# Reading a minibinder's interface with SdhE

A glutamate sits between two leucines on a helix of SdhE, the FAD assembly factor from Pseudomonas, placing a negative charge beside a largely hydrophobic patch. That surface is the target of a 94-residue helical minibinder. All structures and binding outcomes here come from computation, and none has been measured.

Target sequence: MVEDVELNRLYWHSRRGMLELDVLLVPFVREVYPHLNDVDRDLYRRLLTCEDQDMFGWFMQRAESEDAELQRMVRMILDRVQPK

Starting binder: SEKRRRLKLFIMTQLMRIFAAAADGDEEDAERLLREFAEEVDRLGLSEEEKEEFMEILGEALERLYRDYKKQLPGAEELAEEIRRRLYYVLFNQ

This is the structural model for those sequences.
Amino acid sequence: MVEDVELNRLYWHSRRGMLELDVLLVPFVREVYPHLNDVDRDLYRRLLTCEDQDMFGWFMQRAESEDAELQRMVRMILDRVQPK
Amino acid sequence: SEKRRRLKLFIMTQLMRIFAAAADGDEEDAERLLREFAEEVDRLGLSEEEKEEFMEILGEALERLYRDYKKQLPGAEELAEEIRRRLYYVLFNQ
Repeated sequence: MVEDVELNRLYWHSRRGMLELDVLLVPFVREVYPHLNDVDRDLYRRLLTCEDQDMFGWFMQRAESEDAELQRMVRMILDRVQPK
Repeated sequence: SEKRRRLKLFIMTQLMRIFAAAADGDEEDAERLLREFAEEVDRLGLSEEEKEEFMEILGEALERLYRDYKKQLPGAEELAEEIRRRLYYVLFNQ
């Protein structure tokens, strides 16, 4: 029940209204975030505080975050889009 | 399935990179990204059934990207058609 409320709130924060972000963030928060440890959950929440244009550049692989922890989370999200 | 889901995310992400570059007017980058996408697809070694599934997913993704980009990129439909034909050639014209 508490986790459902938390996940619903994160859905709204993950949904930026921008195709390039929503395609990556929304499936991630549904399918990966619930299985993350506390450190990585906090890191994802911190990623969501970044500006959409910064995240756009990172997810389109035009730039990397200068923050090593944020870049680690970006890479974790991008790992799901690699073919196996 | 998980494999189909990963394939869909792969296709969507590569297409988003290509369309965003084209919408920015960076045709060299868009062409490079399309070439890299085609090369990666070729390396997957898809079975005949998987090739058919790939083209189905690609078509759905292209339709979505065309709709989202047609205001930003006047040639969005032509780009979508070029991508579809090039990937079809990579998978089936061997």

Each mutant is built on, and compared with, the best design so far, called the baseline. Mutations are always in the binder.

## Polar side chains along the first helix

We begin with Arg17Gln, and predicted binding worsens sharply. In the starting binder, Arg17 hydrogen-bonds to the backbone of the target's Met60 and rests against Met60 and Gln61. Glutamine is shorter and neutral, but this mutant cannot be placed reliably on the target, so its contacts offer no explanation. The starting design remains the baseline.

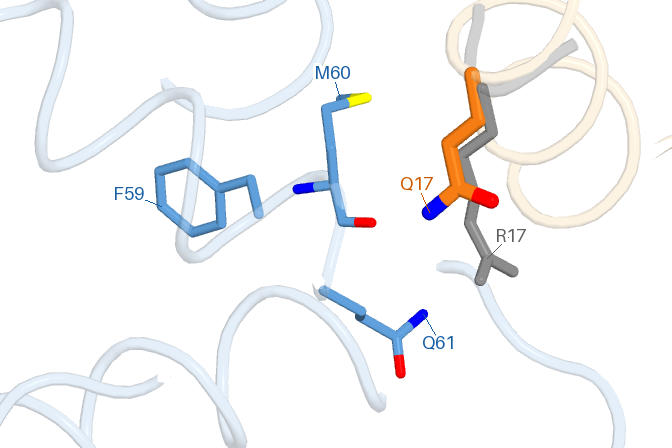
Arg17Gln beside target Phe59, Met60 and Gln61, with the old side chain in gray, the new one in orange and target residues in blue. Here and below, any dashes link polar atoms that lie close in one sampled model; only those that persist from model to model count as bonds in the text.

Following Arg5Asn, the modelled complex shows impaired binding. Arg5, near the start of the binder's first helix, forms a salt bridge with the target's Glu31. The mutant has no dependable bound structure, but a short, uncharged asparagine would presumably give up that pairing.

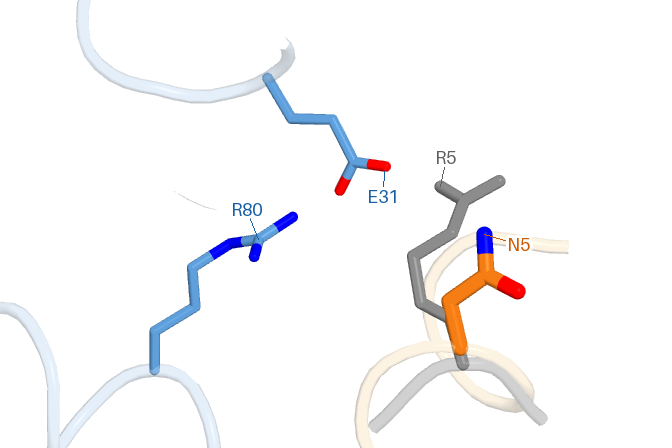
Arg5Asn with target Glu31 and Arg80.

## Around the target's Glu20

Set against the baseline, Asp68Arg is predicted to bind far more tightly. Asp68, on the binder's third helix, lies against the target's Leu19. Arginine keeps that contact and adds a salt bridge to Glu20, the glutamate between the leucines. Offering this acid a positive partner probably outweighs the packing lost elsewhere, between binder Arg6 and target Arg80 and between binder Arg64 and target Leu19. This mutant becomes the baseline.

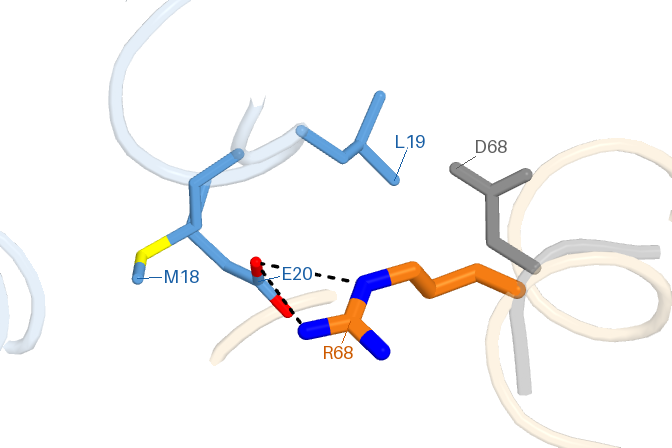
Asp68Arg with target Met18, Leu19 and Glu20.

Tyr69Glu appears, in the prediction, to impair binding severely. The binder's Tyr69 hydrogen-bonds to the same target Glu20. No reliable complex emerges for the mutant, though the chemistry suggests a cause: a hydroxyl donor gives way to a carboxylate that would repel its former partner.

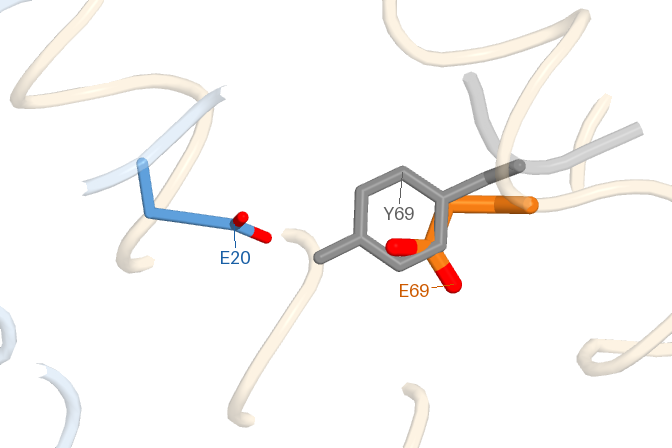
Tyr69Glu with target Glu20.

As for Met16Gln, the binder is expected to hold the target much more loosely. Met16, on its first helix, nestles among the target's Leu19, Glu20, Val23 and Met60. Glutamine is similar in size, but its amide is probably costly to bury in such oily surroundings. How this mutant would sit is uncertain.

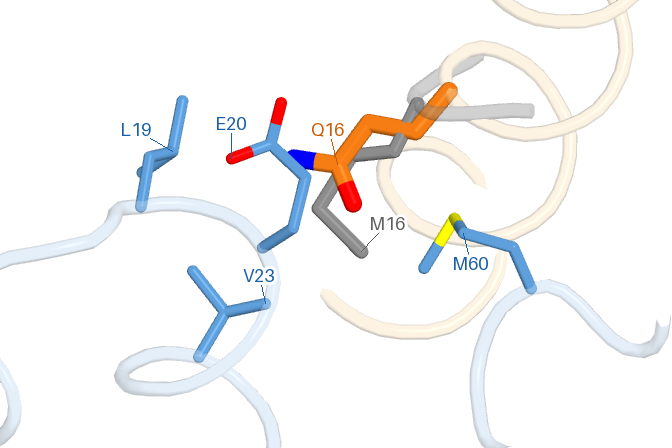
Met16Gln among target Leu19, Glu20, Val23 and Met60.

## The target's tail and the Arg62 loop

Carrying Arg6Tyr, the modelled complex appears less stable than the baseline. The binder's Arg6 hydrogen-bonds to the backbone of target Gln82 and lies along Lys84, despite their like charges. Tyrosine only grazes the target's Arg80, Gln82 and Pro83, and binder Arg17 also loses its hydrogen bond to target Met60. A flexible donor seems to suit the tail's backbone better than a stiff ring.

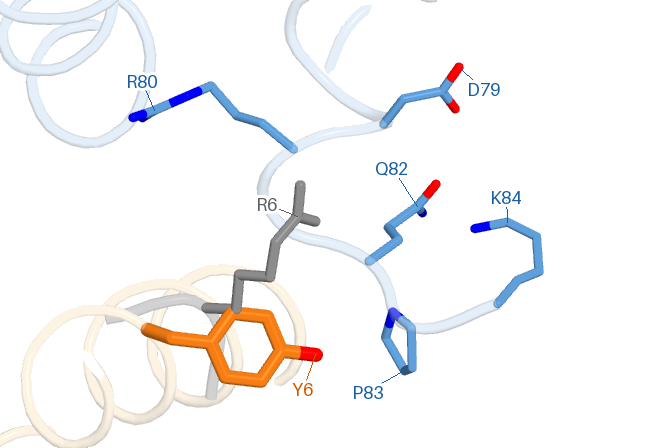
Arg6Tyr near target Asp79, Arg80, Gln82, Pro83 and Lys84.

Next comes Ala20Tyr, for which predicted binding worsens greatly. Ala20, late in the binder's first helix, makes only glancing contact with the target's Phe56 and Arg62. Tyrosine presses against both, and binder Asp29 gains a salt bridge to Arg62, but binder Arg17 loses its bond to the target's Met60 backbone. The bulky ring may push its neighbours out of position.

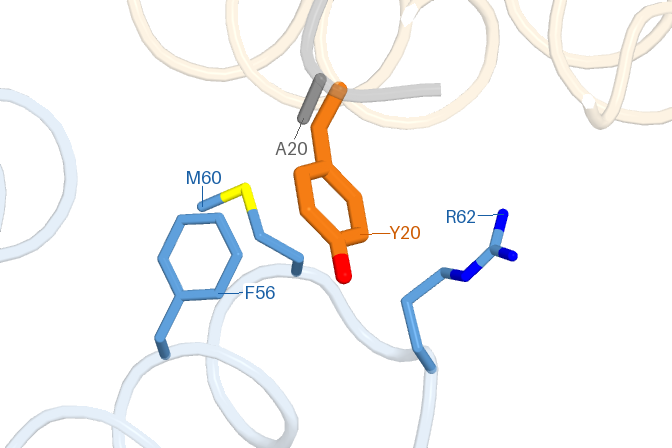
Ala20Tyr with target Phe56, Met60 and Arg62.

After Glu40Phe, the complex shows weaker computed binding. In the baseline, Glu40 on the binder's second helix just brushes the target's Pro83. Phenylalanine settles against that proline while the binder's Leu44 loses contact with it, so the ring may simply displace a more useful partner.

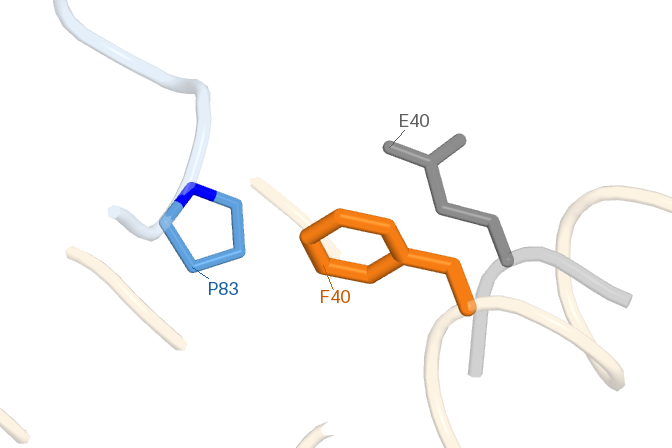
Glu40Phe with target Pro83.

Compare Glu40Ser with the baseline, and the two are predicted to bind about equally. Serine makes no lasting contact with the target, which suggests that the glutamate's light touch on target Pro83 contributes little. The baseline keeps Glu40.

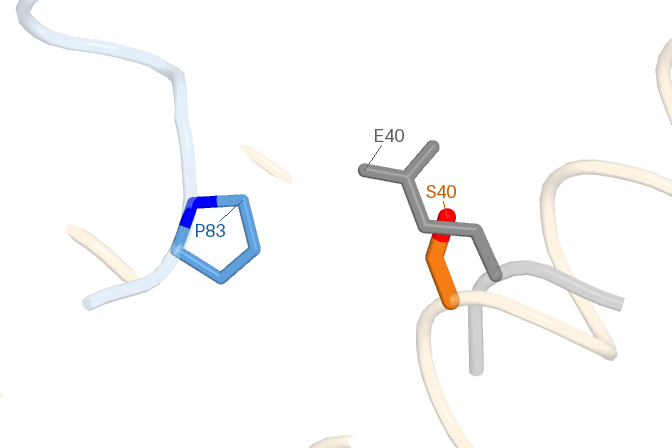
Glu40Ser with target Pro83.

## Near the target's Val81 and Pro83

Leu9Phe appears to weaken binding in the model. Leu9, on the binder's first helix, sits against the target's Val81. Phenylalanine keeps that contact and reaches target Pro27, but binder Met16 comes away from target Leu19 and Val23. The larger side chain seems to gain its extra contact at the expense of the fit further along the helix.

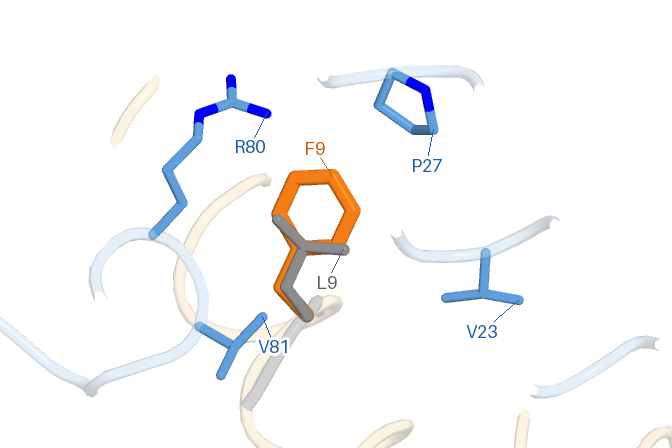
Leu9Phe with target Val23, Pro27, Arg80 and Val81.

With Leu9Arg, the binder's predicted hold is far looser. The new arginine still touches target Val81 and forms a salt bridge with Glu31, but binder Arg5 loses its own bridge to that glutamate. Arg9 also takes over from Arg5 as a close neighbour of the target's positive Arg80. The likely net effect is a charge in a hydrophobic spot with no added ion pairing to pay for it.

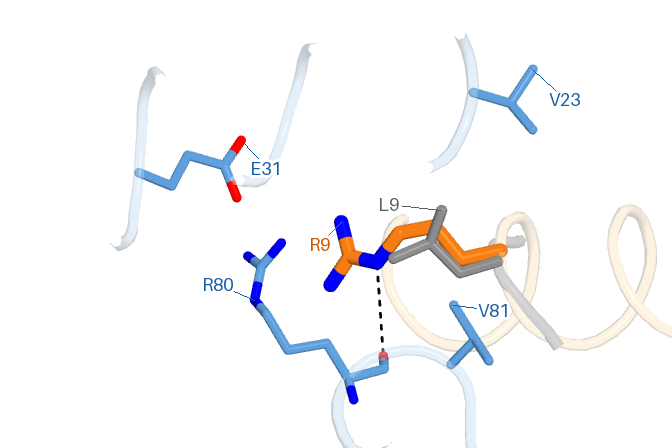
Leu9Arg with target Val23, Glu31, Arg80 and Val81.

With Arg43Glu in place, the computed complex appears more stable than the baseline. Neither side chain at this second-helix position has a persistent target contact, so direct interactions do not explain the gain. The charge reversal might help at a distance, since the target's tail carries Arg80 and Lys84, or it might act within the binder. The mutation joins Asp68Arg in the baseline.

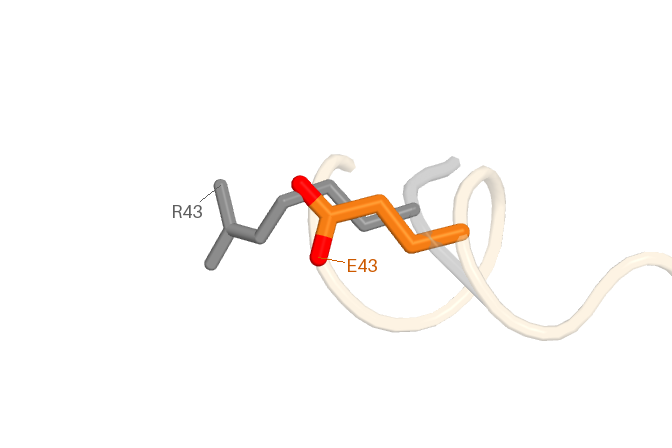
Arg43Glu, with no target residue close enough to be drawn.

Now consider Phe10Met: predicted binding falls steeply. Both side chains at this first-helix position lie against the target's Pro83, so the contacts alone do not separate them. Aromatic rings often stack well on proline, and a flexible methionine may be a poor substitute for that flat face.

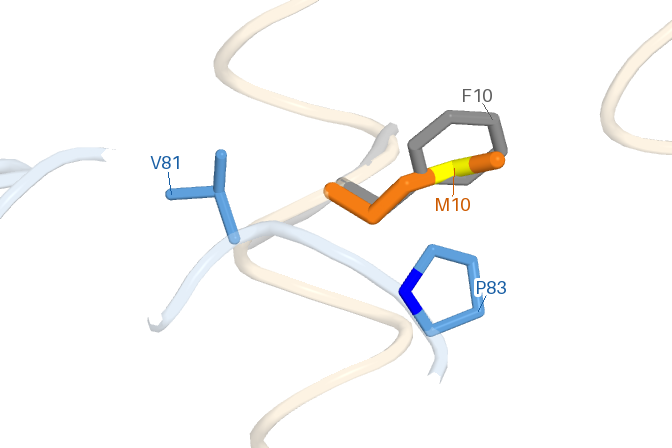
Phe10Met with target Val81 and Pro83.

## The binding face of the first helix

Following Arg17Gln, now made on the Arg43Glu/Asp68Arg baseline, the complex shows improved predicted binding. Like arginine, glutamine rests against the target's Met60 and Gln61, but it trades the Met60 backbone hydrogen bond for bonds to the Phe59 backbone and to Gln61. Elsewhere, binder Arg6 bonds to the backbone of target Arg80, bringing like charges close, and binder Phe10 reaches target Gln82. Binder Met16 loses contact with target Leu19.

The new hydrogen bonds plausibly help. Yet the same mutation fares very badly in the starting design, so its value seems to depend on the rest of the binder, and these mutants do not show which earlier change matters. Gln17 is carried forward.

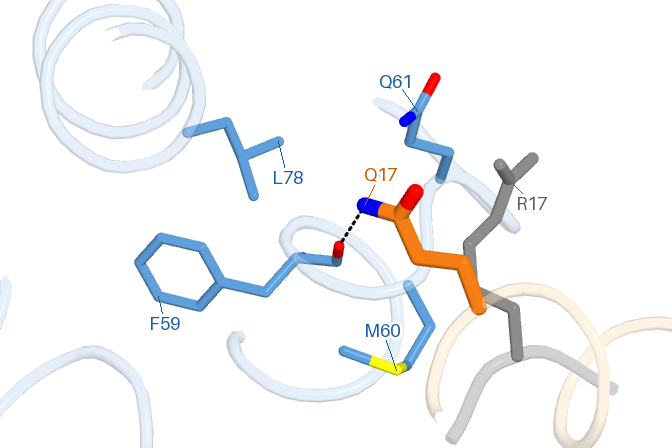
Arg17Gln with target Phe59, Met60, Gln61 and Leu78.

Side by side, Thr13Val and the baseline are expected to bind about the same. Threonine and valine have nearly the same branched shape, and both fit against the target's Leu24 and Val81. Shape therefore seems to matter more here than the hydroxyl. Thr13 stays.

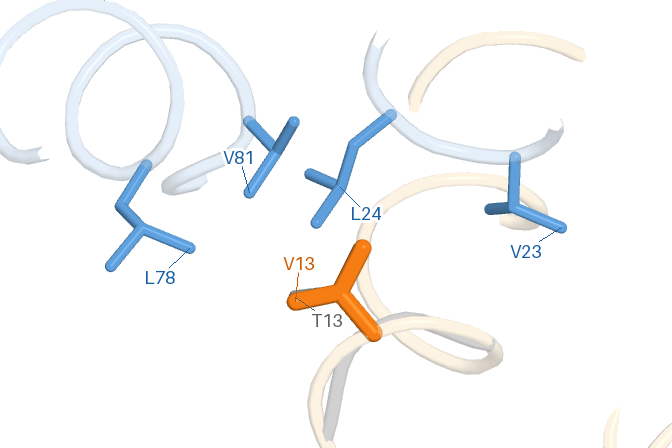
Thr13Val with target Val23, Leu24, Leu78 and Val81.

Arg5Ile appears to do heavy damage to predicted binding. Isoleucine cannot replace the binder's salt bridge to target Glu31, and the mutant has no trustworthy placement on the target. Since both a polar and a hydrophobic replacement fall short, arginine's charge and reach are probably what count. The baseline is unchanged.

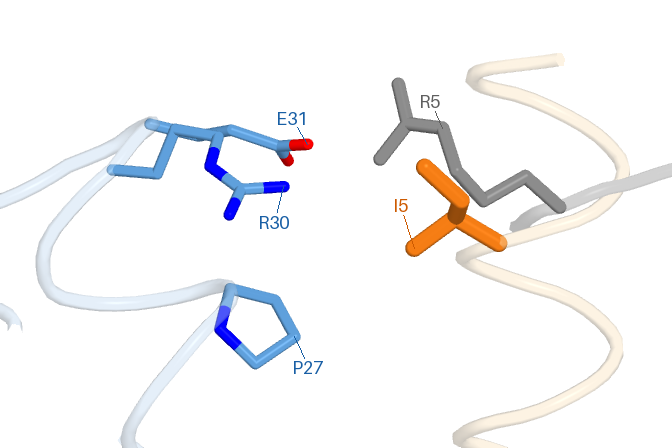
Arg5Ile with target Pro27, Arg30 and Glu31.

## What the SdhE surface asks of a binder

The best design overall carries Arg17Gln/Arg43Glu/Asp68Arg and is predicted to bind far better than the start.

Final binder: SEKRRRLKLFIMTQLMQIFAAAADGDEEDAERLLREFAEEVDELGLSEEEKEEFMEILGEALERLYRRYKKQLPGAEELAEEIRRRLYYVLFNQ

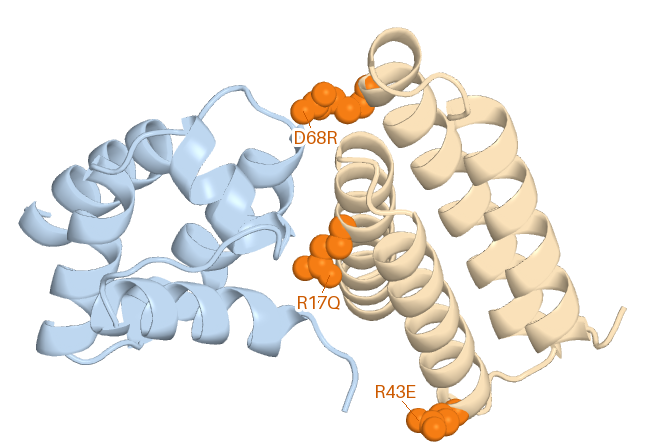
The final complex, with the target in pale blue, the binder in pale orange and the side chains that differ from the start as orange spheres.

The predictions favor a first helix that lays closely fitted side chains on the target's hydrophobic surface. The binder's Leu9 meets target Val23 and Val81, its aromatic Phe10 meets Pro83, and its Met16 lies among Glu20, Val23, Leu24 and Met60. Binder position 13 accepts either threonine or valine.

Around that core, they favor matched polar partners: binder Arg68 and Tyr69 for the target's Glu20, binder Arg5 for its Glu31, and binder Arg6 for the backbone near its tail. Binder position 43 does better as glutamate, and position 17 does better as glutamine with Arg43Glu/Asp68Arg present, though much worse with both absent. The binder's Asp24, Asp26 and Asp29 pair with target Arg62 in the final model, but no mutant tests them.

The predictions disfavor extra bulk at binder positions 9 and 20, rings at 6 and 40, a positive charge at 9, a polar amide at 16, an acid at 69, and losing the charge at 5 or the ring at 10. Several weaker-scoring mutants gain a contact while losing another, so each new interaction is best weighed against what it displaces.